A histidine sits midway along a strand of the target, with its neighbours' backbone open to pairing and a helix close by. The target is an L-asparaginase N-terminal domain-containing protein from Halothiobacillus.

Target sequence: MRPHRSLEVTSKFAIPTRLPVVVINTGGTLNKCYDPIAGQLIVSPDEAVISRLLESAAPNLDIHLMGLIHKDSLEMTDEDRKLIIAAIRTLPGLLQQAPIIVVHGTDTLHQTATMLDQANLDHVVVLTGAMRPAELEPRESALHMGLALGFLAADPPPGVYVAMHGRVAPYAFLRKNYDQGVFRPLPMTD

Starting minibinder: MELDIDVEKRDRYARVTVTVTTDDGNVTTLTHISIGGPSEVTVIVVFFDDDGDIVVLQITVDLDQ

Modelled complex:
Amino acid sequence: MRPHRSLEVTSKFAIPTRLPVVVINTGGTLNKCYDPIAGQLIVSPDEAVISRLLESAAPNLDIHLMGLIHKDSLEMTDEDRKLIIAAIRTLPGLLQQAPIIVVHGTDTLHQTATMLDQANLDHVVVLTGAMRPAELEPRESALHMGLALGFLAADPPPGVYVAMHGRVAPYAFLRKNYDQGVFRPLPMTD
Amino acid sequence: MELDIDVEKRDRYARVTVTVTTDDGNVTTLTHISIGGPSEVTVIVVFFDDDGDIVVLQITVDLDQ
Repeated sequence: MRPHRSLEVTSKFAIPTRLPVVVINTGGTLNKCYDPIAGQLIVSPDEAVISRLLESAAPNLDIHLMGLIHKDSLEMTDEDRKLIIAAIRTLPGLLQQAPIIVVHGTDTLHQTATMLDQANLDHVVVLTGAMRPAELEPRESALHMGLALGFLAADPPPGVYVAMHGRVAPYAFLRKNYDQGVFRPLPMTD
Repeated sequence: MELDIDVEKRDRYARVTVTVTTDDGNVTTLTHISIGGPSEVTVIVVFFDDDGDIVVLQITVDLDQ
């Protein structure tokens, strides 16, 4: 009888030990904090709020958080949106295919989503934000971040998506209703 | 153009802050935060130069030092 060496099951599981995720901060209400010198809410100049939201998810993630832009979305320009595209296109090494979360103010989020889609990026890109500052109401922001993370962890096809108010969809089908202050799915035609 | 690079790290957290000062004196500050305990990070710094062109810098930082 010849010796027989059975190979251990070596099928590769598709799930990496640590999922790389790029988070790009652009500002918006999620990132507002009280400035006692100015006496008002301002878009925070740093990433502390977003960093704190992500800490509880970090054990199984490789999070790369970029403080790229710190603006209310109404102050965003198309030149700012080109910076976001440039940042994604130049991601180094193992991040070249990484899923992306863009933290963005809600008022012009769709304009940024449209430009990202037109750039034909080979990434899953999820835009999210909040109607309330995370410093004052962290639950909205934590849920939206969790929606985005859960969606991209399922390895969806590359494309531009919005994660807001309990839903995740391609950007064209989940839009802000300005009267209600809520992102609503657009109805499918009959 | 002048660069200032600041690194703060603890446990699984690292923050790399890059301040770019252009020849015209325009200042851009960009921050990259790594959460997950990597030994090394390559940050990208994306900004407008004095001519209005987009510039990308890549900076590799050894986090185990």

That histidine is the target's His64. The binder's third strand runs beside it, making backbone hydrogen bonds to Ile63, Leu65 and Gly67, while its fourth and fifth strands cover the target helix from Glu79 to Thr90. Structures and outcomes here are computed, not measured, with binding judged by how a structure prediction model rates each variant's interface. All replacements are in the binder.

## Lysine at 35

Q: What does Ile35→Lys do in the third strand?

A: It is predicted to be harmless. The lysine gives up the backbone bond to target Ile63 and only grazes the stretch from Pro59 to Ile63. Binder Arg12 and Leu30 lose contacts too, while His32 gains target Met66, which may partly compensate. The starting design remains the running best.

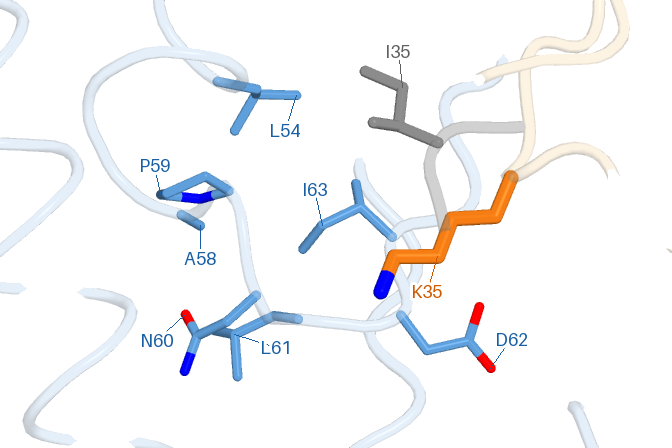
Ile35→Lys beside target Pro59 to Ile63, with the old side chain gray, the new one orange and target residues blue. Each close-up shows one of several predicted models, with close polar atoms joined by dashes; only those that persist from model to model count as bonds in the text.

## Threonine at 34

Q: How does Ser34→Thr fare next door?

A: The calculation favors it, and it becomes the running best. Both residues only brush target Ile63 and His64, and binder His32 and Ile44 actually lose contacts, so the interface does not explain the gain. Threonine's branched side chain may simply suit a strand better.

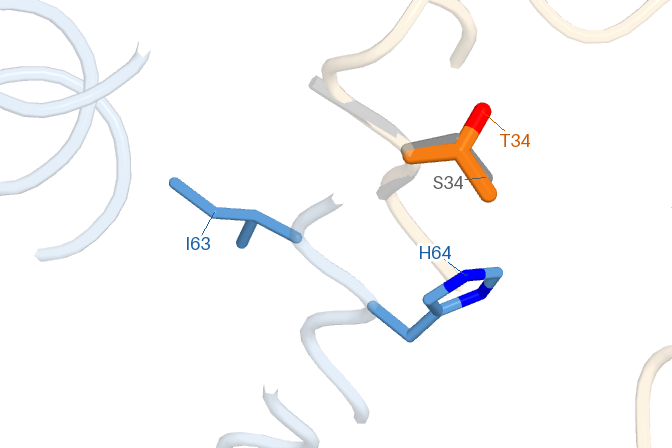
Ser34→Thr beside target Ile63 and His64.

## Leucine at 35

Q: What about Ile35→Leu?

A: This variant scores below the running best. Leucine still packs against target Ile63 and adds Leu54, but loses the backbone bond, and binder Arg12 releases target Ala58. Lysine lost those same bonds harmlessly in the starting design, so they are an incomplete explanation.

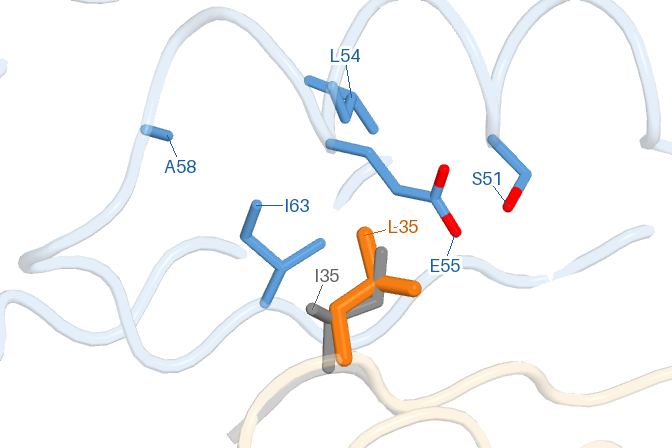
Ile35→Leu with target Leu54, Ala58 and Ile63.

## Positions 12 and 33

Q: What happens with Arg12→Tyr and Ile33→Leu?

A: Together they are predicted to be very harmful, and the model cannot place the binder reliably. The loop residue Arg12 had bonded to the backbone of target Ala58, and Ile33 had both paired with and packed against Leu65. Either change could be responsible.

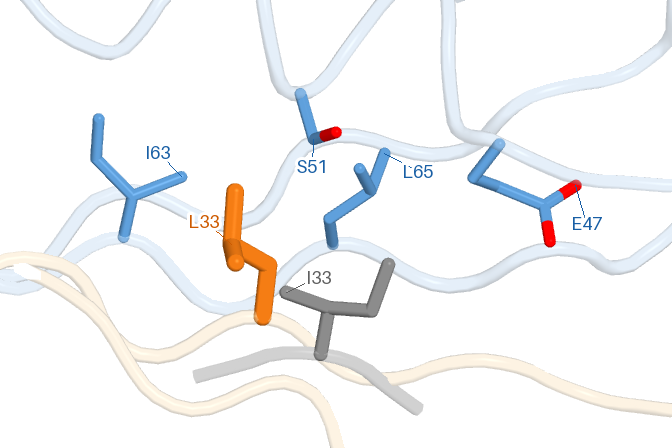
Ile33→Leu near target Glu47, Ile63 and Leu65.

## Positions 10 and 35

Q: How do Arg10→Met and Ile35→Val compare with the running best?

A: The variant is expected to be a much weaker binder. Methionine, being uncharged, cannot keep the first strand's salt bridge to target Glu55. Valine packs against Ala58 and Ile63 without the backbone bond, and binder Arg12 loses its hold on Ala58. The costs cannot be separated.

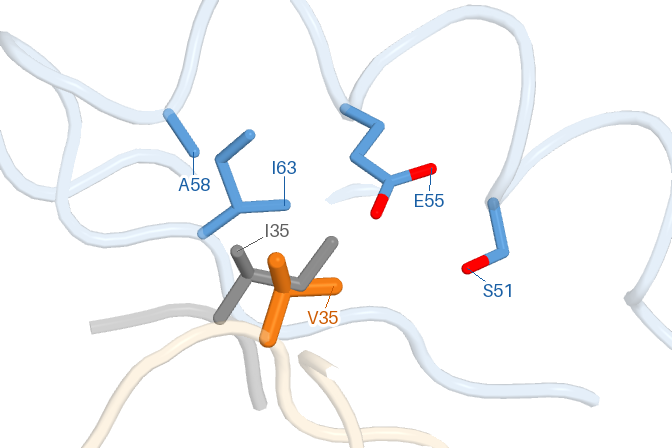
Ile35→Val near target Ala58 and Ile63.

## Positions 44 and 48

Q: What do Ile44→Arg and Phe48→Leu do to the fourth strand?

A: They are strongly disfavored by the calculation, leaving no dependable complex. Ile44 had rested on target Met66 and Ala87, and Phe48 on Glu79 and Leu83. A charge on that greasy patch is a plausible problem, as is losing the ring.

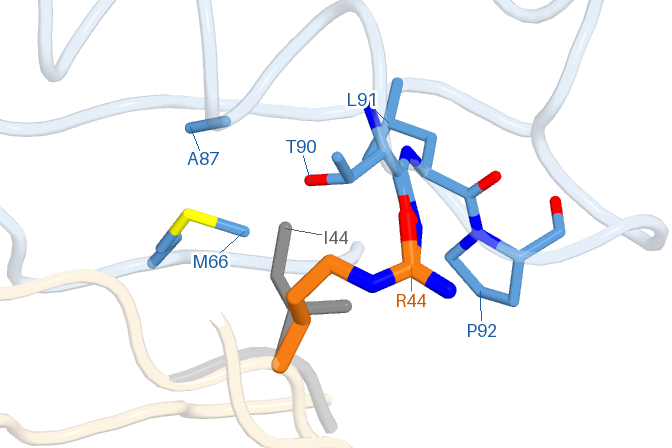
Ile44→Arg among target Met66, Ala87 and Thr90 to Pro92.

## Positions 13 and 30

Q: What follows from Tyr13→Leu and Leu30→Ala?

A: The variant is far inferior by the score. The binder shifts, and the short alanine merely grazes target Gly67 where leucine had packed against Leu68. Position 13, in the second strand, touches Glu55 only lightly either way. Lost packing may contribute, though the pair cannot be untangled.

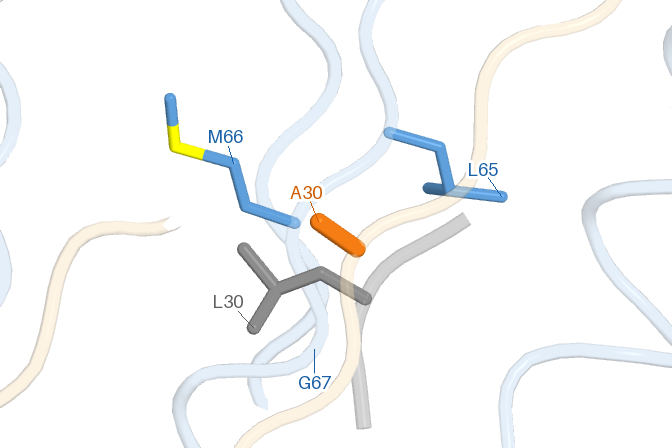
Leu30→Ala near target Leu65 to Gly67, with the old binder laid onto the new pose.

## Positions 10 and 32

Q: How does the binder take Arg10→Lys with His32→Lys?

A: It scores far below the running best, with its placement uncertain. Lysine retains the charge that Arg10 offered target Glu55, but has less reach. His32 had only skimmed target His64 to Met66, so the contacts give no clear cause.

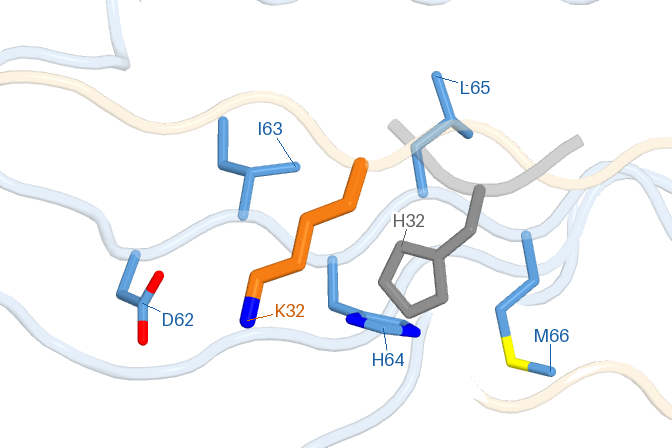
His32→Lys opposite target His64, Leu65 and Met66.

## Positions 35 and 46

Q: What if Ile35→Leu comes with Val46→Ile?

A: The combination is predicted to be very harmful. Leu35 keeps the backbone bond to target Ile63 this time, and Ile46 adds Ala86 to its contacts with Leu83 and Ala87. The contacts do not explain the drop, a reminder that touching more need not mean fitting better.

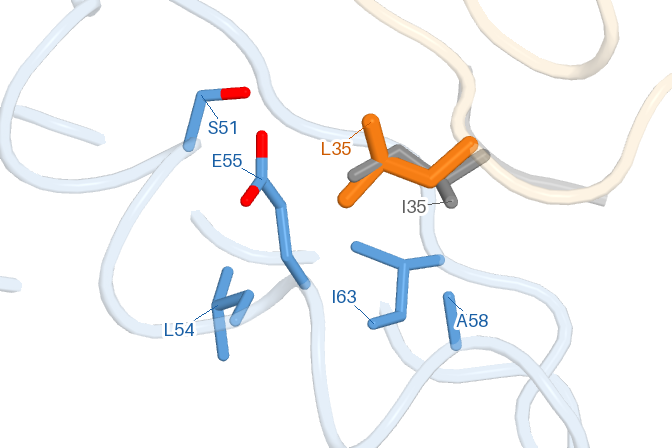
Ile35→Leu beside target Leu54, Ala58 and Ile63.

## Positions 32 and 36

Q: What is the effect of His32→Asn and Gly36→Glu?

A: The calculation strongly disfavors them and settles on no reliable pose. Gly36, in a loop, had made a backbone hydrogen bond to target Arg18. Glutamate might seem a natural partner for arginine, but the loop may need glycine's flexibility. The asparagine's share is unknown.

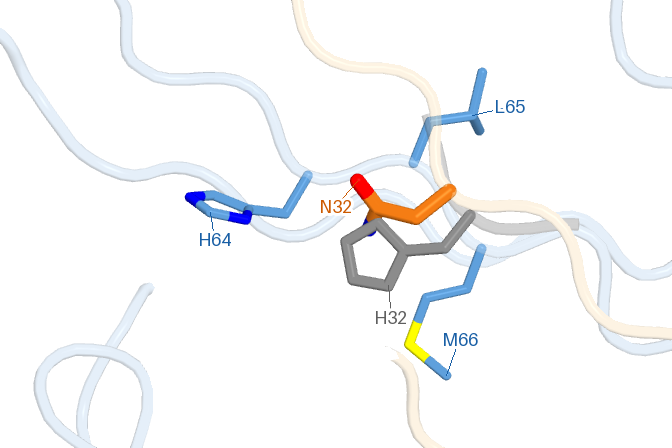
His32→Asn near target His64 to Met66, with the variant laid onto the earlier pose.

## Positions 36 and 54

Q: How about Gly36→Val with Ile54→Phe?

A: This variant is expected to be a far weaker binder, and its docking is unresolved. Valine could strain the loop that meets target Arg18. In the fifth strand, a ring could crowd target Lys82 and Leu83, where Ile54 had packed.

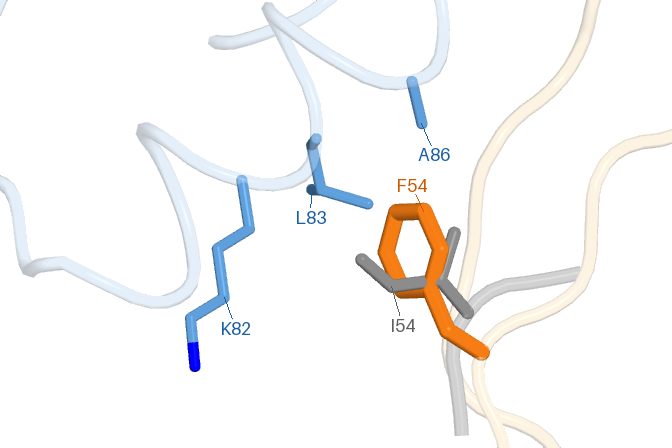
Ile54→Phe by target Lys82, Leu83 and Ala86, with the variant laid onto the earlier pose.

## Positions 30 and 48

Q: Where do Leu30→Asp and Phe48→Ala leave the design?

A: Far below the running best by the score, and without a trustworthy pose. Aspartate puts a charge where leucine met target Leu68, and alanine removes the ring covering Glu79 and Leu83. Both plausibly weaken hydrophobic packing.

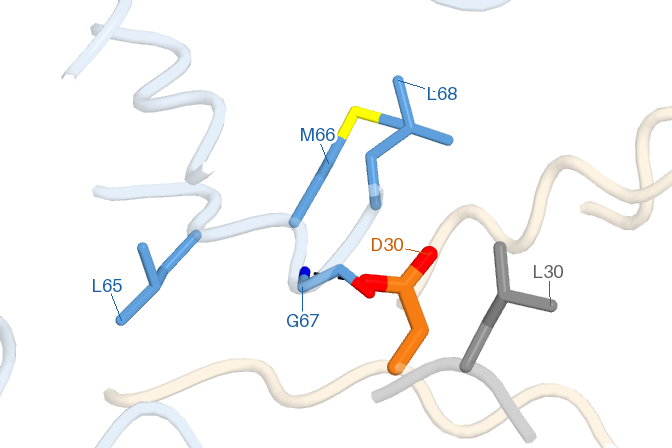
Leu30→Asp beside target Leu65 to Leu68.

## Positions 12 and 46

Q: What comes of Arg12→Trp and Val46→Trp?

A: They are predicted to be very harmful, and no convincing complex emerges. Tryptophan may be too bulky where valine sat against target Leu83 and Ala87. The variant also removes the arginine that bonded to Ala58.

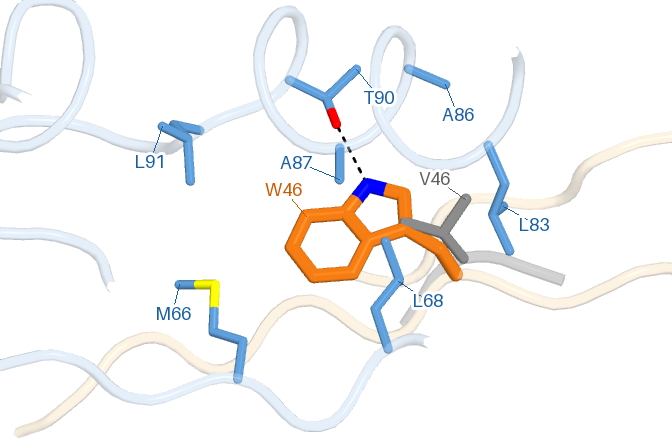
Val46→Trp among target Met66, Leu68, Leu83 and Ala87.

## Histidine at 12

Q: What does Arg12→His do alone?

A: It is far inferior by the score. Histidine makes no lasting target contact, and new packing by binder His32, Ile33 and Ile44 does not make up the difference. Arginine's reach to the backbone of target Ala58 seems worth having, despite the nearby positive charge of Arg18. That fits the tyrosine and tryptophan variants too.

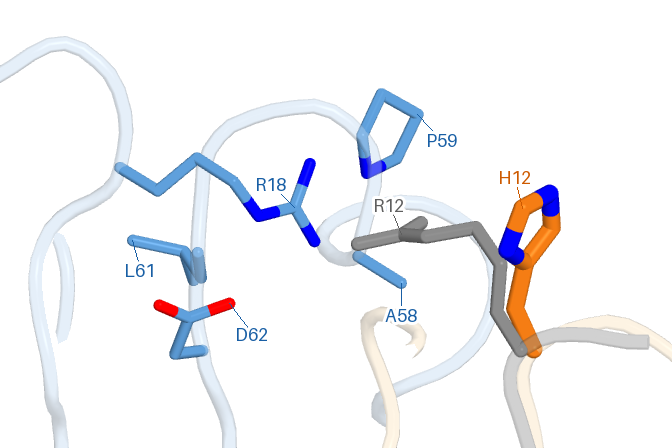
Arg12→His near target Arg18, Ala58, Leu61 and Asp62.

## Positions 32 and 44

Q: What happens with His32→Phe and Ile44→Val?

A: The pair is predicted to be helpful, and both enter the running best. Phenylalanine packs against target Met66, which histidine only skimmed. Valine trades Met66 and Ala87 for Thr90, Leu91 and Pro92. The two may divide this largely hydrophobic surface better, but neither earns the credit alone.

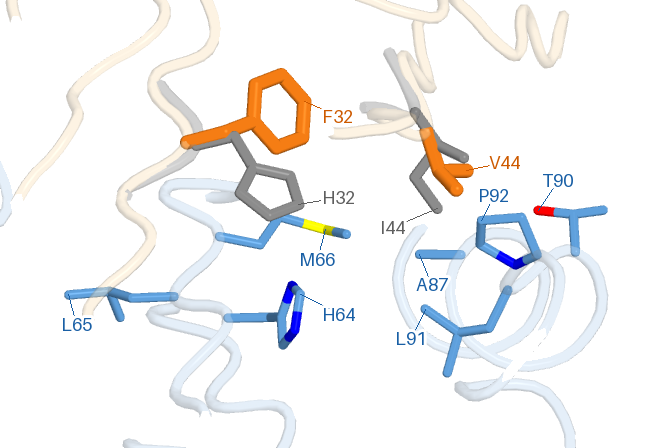
His32→Phe and Ile44→Val with target His64 to Met66, Ala87 and Thr90 to Pro92.

## Positions 32 and 38

Q: What do Phe32→Thr and Pro38→Arg bring?

A: The variant scores above the running best, and both are kept. Thr32 packs against target His64 instead of Met66, and Thr34 joins it. In the loop, Arg38 lightly touches target Asp62 and Leu94, where proline had no steady contact. Binder Arg12 gains packing against Arg18 and a bond to Leu61's backbone. A snugger fit along the strand may be the reason, with each replacement's share unknown.

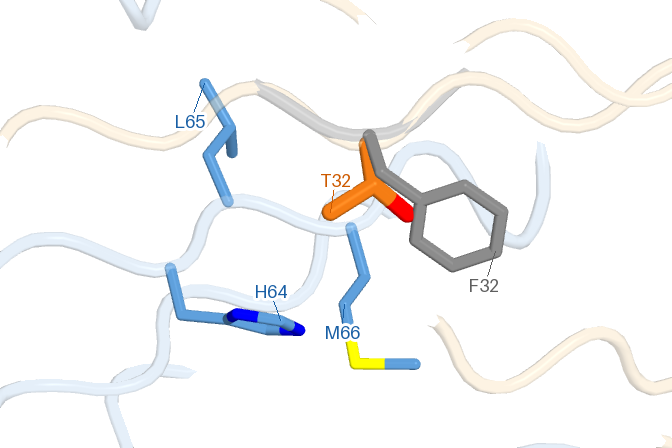
Phe32→Thr beside target His64, Leu65 and Met66.

## What the target wants

That variant is the best overall. It carries Thr32, Thr34, Arg38 and Val44, and is expected to bind far better than the start, with a confidently predicted interface.

Final sequence: MELDIDVEKRDRYARVTVTVTTDDGNVTTLTTITIGGRSEVTVVVVFFDDDGDIVVLQITVDLDQ

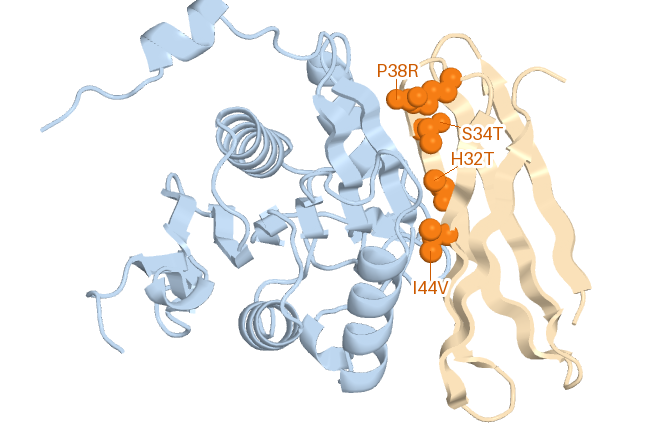
The final complex, with the target pale blue, the binder pale orange and side chains that differ from the start as orange spheres.

The predictions favor a strand whose Thr31, Ile33 and Ile35 pair with the backbone of target Gly67, Leu65 and Ile63, with threonines at 32 and 34 against His64. They favor a long arginine at binder position 12, which in the final model reaches the backbone of target Ala58 and Leu61 and forms a salt bridge with Asp62.

Over the target helix and its neighbouring residues, they favor hydrophobic side chains: Leu30 on target Leu68, compact valines at 44 and 46 against Met66, Leu83, Ala87 and Pro92, and Phe48 and Ile54 around Leu83.

The clearest things to avoid are histidine at 12 and leucine at 35. Variants with charge at 30 or 44, less bulk at 30 or 48, more bulk at 46 or 54, or replacements of Arg10 or Gly36 are also disfavored, though that evidence comes only from paired replacements.